Mutating a minibinder against a DUF2293 domain-containing protein

The target is a DUF2293 domain-containing protein from Alphaproteobacteria.

Target sequence: MNRRETVEDQLRRLAPAIPRFDLGAVADHALASRGLQTASPDKAAWLSLVAYVRHVYTGYEDLLADGYGAEAARHFCRDQINGVLAGWGCRRTVGESEDDEQNAGQRP

Starting binder sequence: MELSEEEKREIVKKIRKELLEAAKELLENNAPKSEVLKAMKKFVYQFRVVGDDSELSRAFAKAFMKAATEDYDDDEVRELLKELIEFLEKNQ

Structure prediction before any mutation:
């Protein structure tokens, strides 16, 4: 199957309850992003999902507009990202890999 | 009560009008990238909440993500606003 269908299948596995609008938008980003076009579909799906939630579902852009640095803004938004992902049924989280050996086989 | 298809279309029409006006204002004021993205995020949120899956809403969300995740310069942001204005005027 084509790359879009593969990415969408991965997104449905990662986030079974993701709304249709968000699924399409994440897939669009995964296919259009220059940094993600050559990544494996698994990696492209995950990285696109996280970036999408960060930019759309958190105050990340507001923090940048208010003058916060990108690293600080990402830190402040981590729990919000994980909350959205959990609400979509995603068991994978951002920023907890070292302390959670249960996810050792699933790297961001 | 859930929104009818007619009510949804009226809300989308209002969102598109507001987006066009905001894009023109941002362009006229030479708004920095951070302000443009903040404004675009607001409209992505509005399209998402109303549940609009039109070509415009998807293309807009795609453009926002591209601008937000890539290292756009001032010229690229200005060009994005011009393209958005053209698209909105052409499809209205």
């Amino acid at each position: 199957m084509n790359r879009r269908e593969t990415v969408e299948d991965q997104l449905r596995r990662l986030a079974p309850a993701i709304p249709r609008f968000d699924l399409g938008a994440v897939a669009d980003h995964a296919l259009a992003s220059r940094g993600l076009q050559t990544a494996s579909p698994d990696k492209a799906a995950w990285l696109s999902l996280v970036a999408y939630v960060r930019h759309v579902y958190t105050g990340y852009e507001d923090l940048l507009a208010d003058g916060y640095g990108a690293e600080a803004a990402r830190h402040f938004c981590r729990d919000q990202i994980n909350g959205v992902l959990a609400g979509w049924g995603c068991r994978r989280t951002v920023g907890e890999s070292e302390d959670d050996e249960q996810n050792a086989g699933q790297r961001p | 009560m859930e929104l009818s298809e007619e009510e949804k279309r009226e809300i989308v029409k209002k969102i598109r009008k507001e987006l066009l006006e905001a894009a023109k204002e941002l362009l006229e004021n030479n708004a920095p990238k951070s302000e443009v993205l903040k404004a675009m995020k607001k409209f992505v949120y509005q399209f998402r909440v109303v549940g609009d899956d039109s070509e415009l809403s998807r293309a807009f969300a795609k453009a926002f993500m591209k601008a937000a995740t890539e290292d756009y310069d001032d010229d690229e942001v200005r060009e994005l606003l011009k393209e958005l204005i053209e698209f909105l005027e052409k499809n209205q």

Nothing here is measured; all structures and binding effects are computed predictions.

1. The first candidate carries A61→V in the binder's third helix, where the alanine rests against target F21. With this mutation, predicted binding improves greatly. The valine still meets F21, while binder K62 gains target A32 and binder F64 loses target V56. The larger, branched side chain probably fills the space beside the aromatic ring better. This candidate becomes the running best.

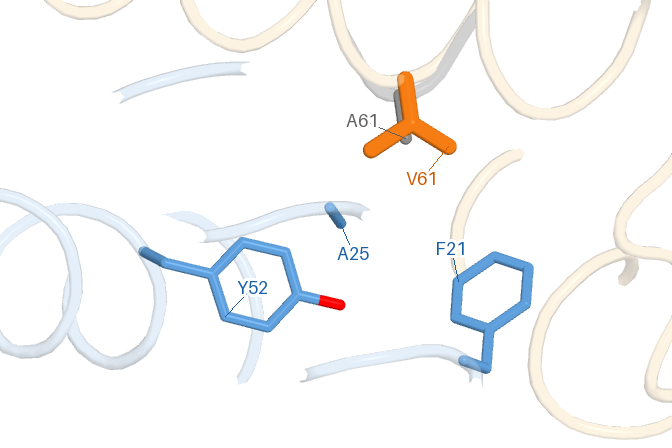
A61→V beside target F21, A25 and Y52, with the old side chain gray, the new one orange and target residues blue. Here and below, any dashes link polar atoms that lie close in one sampled model; the text follows the consensus of the predictions, so the two can differ.

2. L37→V shortens a second-helix leucine that grazes target E61, and M65→Q replaces a third-helix methionine lying among target H29, A51, Y52 and H55. Versus the running best, the pair is predicted to bind far worse. The binder cannot be placed reliably, so there are no new contacts to read. I suspect a polar amide suits that largely aromatic pocket poorly, though the two mutations are not separated.

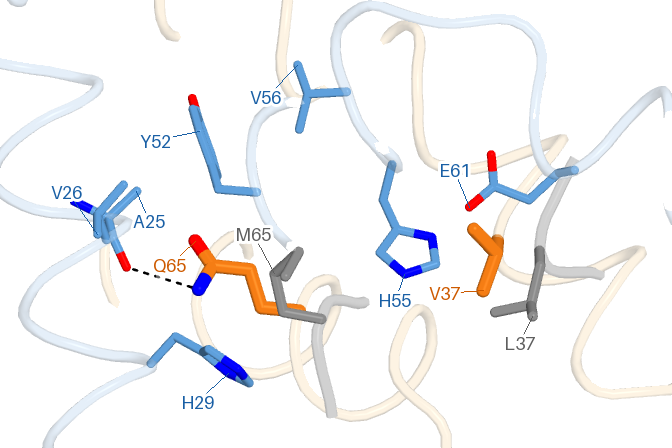
M65→Q and L37→V, with target H29, Y52, H55 and E61.

3. K41→D comes with D52→F. Binder K41, in the second helix, lies against target V56 and hydrogen-bonds to the backbone of target T58; binder D52, in a loop, just brushes target F21. Computed binding decreases. The phenylalanine reaches target F21, V56 and Y57, but binder R48 loses its contact with F21 and its hydrogen bond to Y57. The new aspartate sits against target E61 and near D62, so charge repulsion and the lost hydrogen bonds may outweigh the added packing.

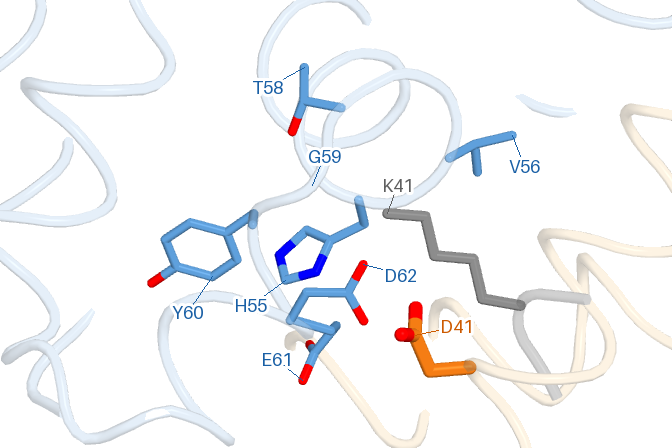
K41→D, with target V56, T58, E61 and D62.

4. K41→R alone changes the same lysine, the partner of target V56 and T58. This candidate is predicted to associate less readily than the running best. The arginine hydrogen-bonds to both residues' backbones and forms a salt bridge with target D62, and binder D71 picks up target R107. These favorable-looking contacts do not explain the decline, although the packing against V56 is gone.

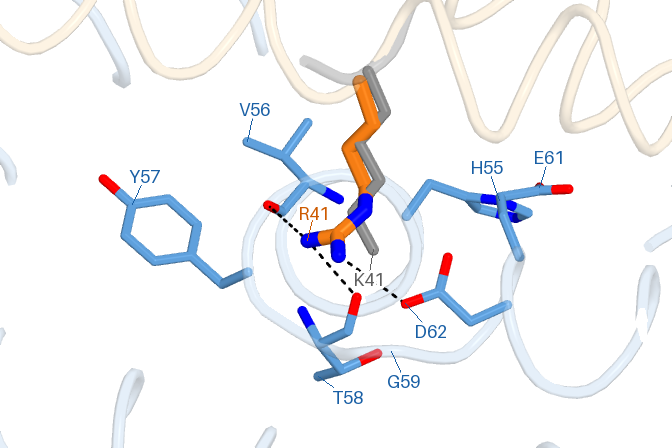
K41→R, with target V56, T58 and D62.

5. K41→S shortens the side chain reaching target V56 and T58, while D52→P alters the loop residue at the edge of target F21. Predicted affinity goes down sharply. The serine touches target E61 and the proline F21; binder K38 and K42 gain target A65 and D62, respectively, while binder K62 loses target A32. Serine is probably too short to keep the backbone hydrogen bond, but the proline could also strain the loop.

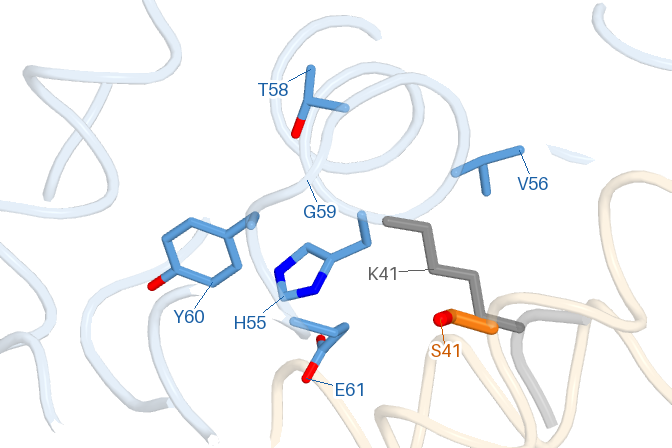
K41→S, with target V56, T58 and E61.

6. L37→R and M65→G replace the leucine skimming target E61 and the methionine seated against target H29, A51, Y52 and H55. Modelled binding deteriorates severely, and no dependable arrangement of the complex emerges. Glycine would leave the pocket empty and could loosen the helix, although the arginine may contribute too.

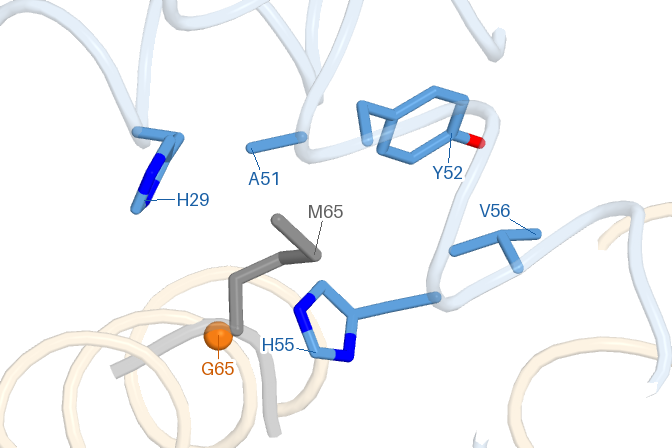
M65→G laid onto the earlier design's pose, with target H29, A51, Y52 and H55.

7. S34→R changes a second-helix serine touching target A65, and K41→E changes the lysine at target V56 and T58. With both introduced, binding is expected to be greatly impaired. The arginine forms a salt bridge with target E61 and leans on target L64 and A65, but the glutamate lands beside the target's acidic E61 and D62. Repulsion plausibly adds to a loss shared by every replacement of binder K41, its packing against V56.

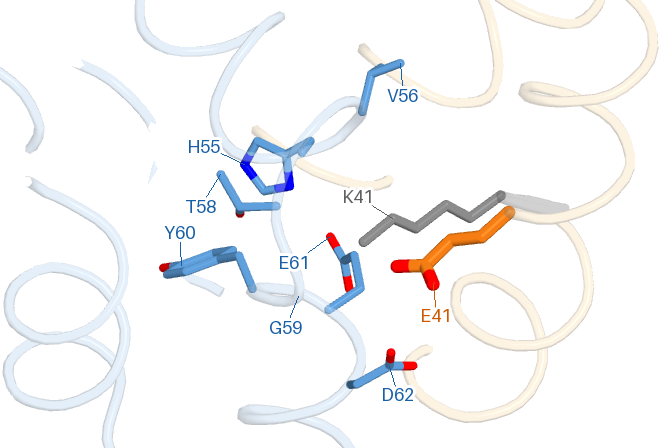
K41→E, with target V56, T58, E61 and D62.

8. V61→Y and F64→Q both fall in the third helix, where the valine contacts target F21 and the phenylalanine target H55. Against the running best, this candidate is predicted to bind much more weakly, and its position on the target is uncertain. Tyrosine may be too bulky for the valine's space, or glutamine a poor substitute for an aromatic ring; the pair cannot tell us which.

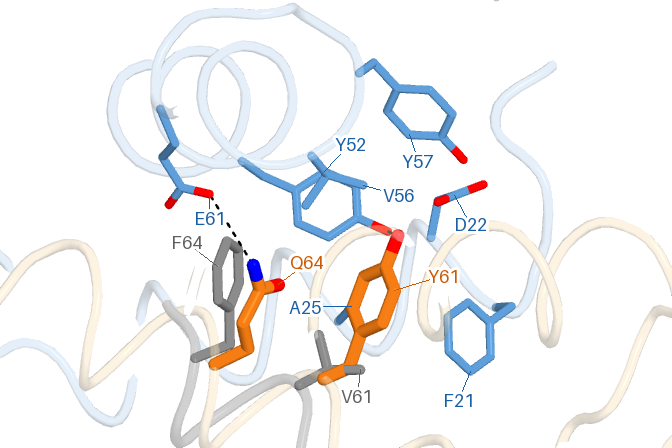
V61→Y and F64→Q, with target F21, A25, Y52 and V56.

9. E70→R reverses the charge of a binder loop residue in marginal contact with target R34. The prediction is a decrease in binding. The arginine touches target P108 but brings its positive charge close to R34, which is the likeliest cost. Elsewhere, binder K62 loses target D28, while binder K41 gains a salt bridge with target E61.

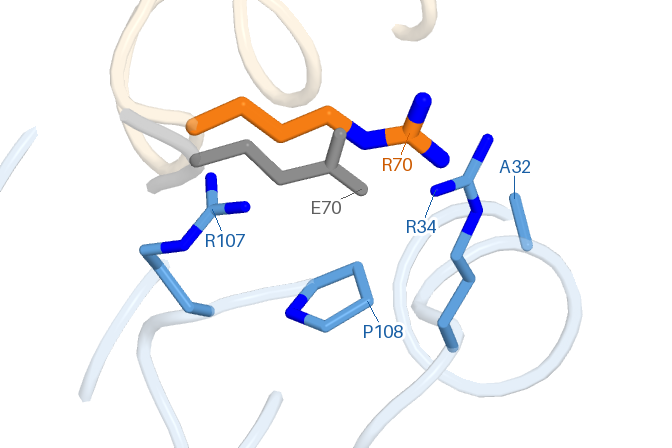
E70→R, with target R34, R107 and P108.

10. A31→S adds a hydroxyl to a binder loop residue with no consistent target contact. The candidate is expected to associate about as readily as the running best. The serine finds no steady partner either, which probably explains the indifference, and it is not carried forward.

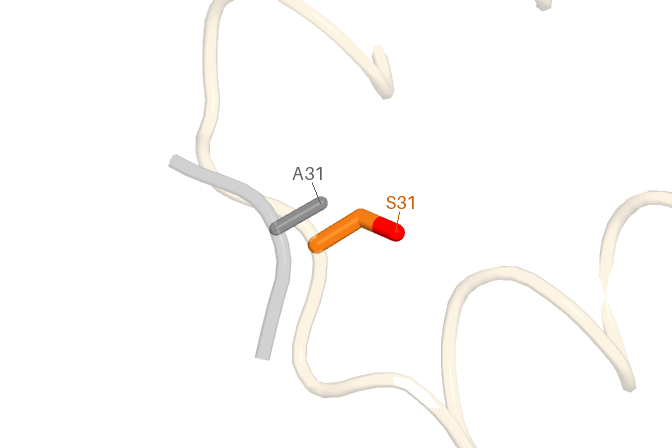
A31→S, with no target residue near enough to be drawn.

11. A68→S adds a hydroxyl in the third helix, where the alanine sits against target H55. Predicted affinity stays about the same. The serine keeps that contact, while binder F64 regains target V56 and binder M65 slips off H55. These small shifts may cancel, and the running best keeps its alanine.

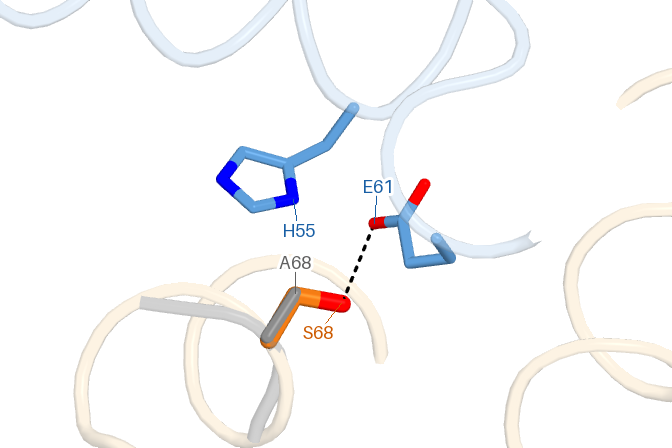
A68→S, with target H55 and E61.

12. L37→Y enlarges the residue next to target E61, and M65→D replaces the methionine among target H29, A51, Y52 and H55. Computed binding deteriorates drastically, leaving no trustworthy placement of the binder. Burying a short, charged side chain in that pocket would be costly. Lost methionine packing fits all three replacements of binder M65, but each comes with a change at binder L37.

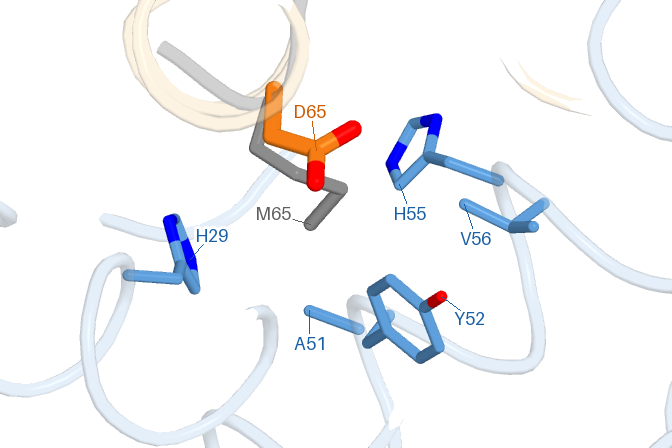
M65→D laid onto the earlier design's pose, with target H29, A51, Y52 and H55.

13. R48→A comes with L56→V. Binder R48, in the second helix, lies against target F21, V56 and Y57, hydrogen-bonds to Y57 and forms a salt bridge with target D22; binder L56, in the third helix, has no stable target contact. With these mutations, predicted binding improves. The alanine retains only F21, but binder Y45 now meets target Y57, binder K38 reaches target A65, and binder K41 pairs with target D62. Removing the long arginine may let the second helix settle more closely, though the valine could help indirectly. Both mutations enter the running best.

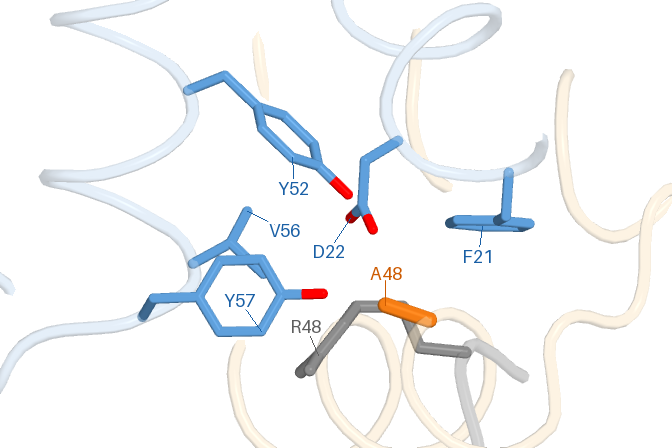
R48→A, with target F21, D22, V56 and Y57.

14. D53→V replaces a binder loop aspartate that forms a salt bridge with target R20. Versus the running best, the candidate is predicted to bind about equally well. The valine lies against target R20 and F21, apparently trading a charge pair for packing of similar worth. The aspartate stays.

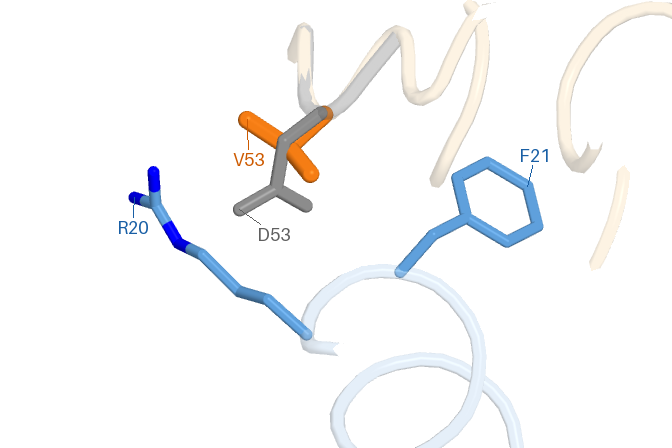
D53→V, with target R20 and F21.

15. D53→V again removes the partner of target R20, now alongside L88→T at a fourth-helix position with no regular target contact. Computed binding shows essentially no change. Here the valine touches only target F21, and binder F64 takes over from binder L37 against target E61. The threonine stays out of the interface, so this looks like another even trade, and neither mutation is kept.

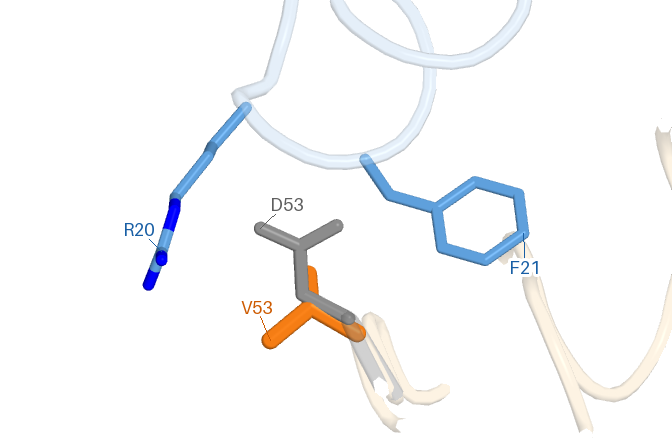
D53→V in the paired candidate, with target R20 and F21.

16. A68→V puts a branched side chain where the binder's alanine meets target H55. The candidate is predicted to associate about as readily as the running best. The valine holds H55, but binder T69 loses it and binder L37 loses target E61. Any benefit from the extra bulk seems to be offset, and the mutation is not retained.

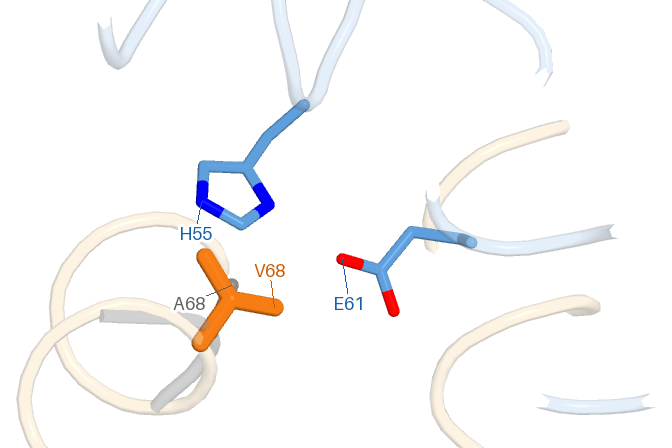
A68→V, with target H55 and E61.

The best design overall is candidate 13, which carries A61→V, R48→A and L56→V and is predicted to bind far better than the start, with a confidently modelled interface.

Final binder sequence: MELSEEEKREIVKKIRKELLEAAKELLENNAPKSEVLKAMKKFVYQFAVVGDDSEVSRAFVKAFMKAATEDYDDDEVRELLKELIEFLEKNQ

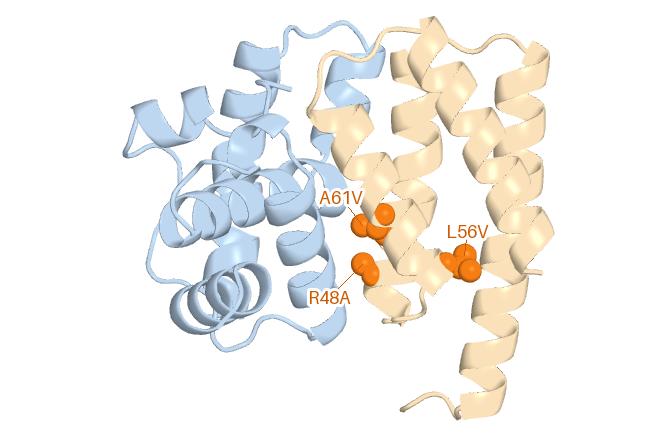
The final complex, with the target pale blue, the binder pale orange and side chains that differ from the start as orange spheres.

The predictions favor a binder whose second and third helices present well-fitted nonpolar side chains to the target's aromatic residues. The clearest preference is valine over alanine at binder position 61, against target F21, which binder F47 and A48 also touch. A small residue at binder position 48 looks preferable to arginine despite giving up polar contacts, though it appears only together with L56→V. Binder M65 among target H29, A51, Y52 and H55, and binder F64 against H55, seem worth keeping large and nonpolar, again on the evidence of paired mutations.

Around that core, the predictions favor lysine at binder position 41, reaching the target's T58 backbone and acidic E61 and D62; even arginine does less well. They also prefer glutamate to arginine at binder position 70, beside target R34. Binder positions 31, 53 and 68 tolerate the substitutions tried, without gain. The changes to avoid are those that bring like charges together, shorten binder K41, or leave the methionine's pocket empty or filled by a polar group.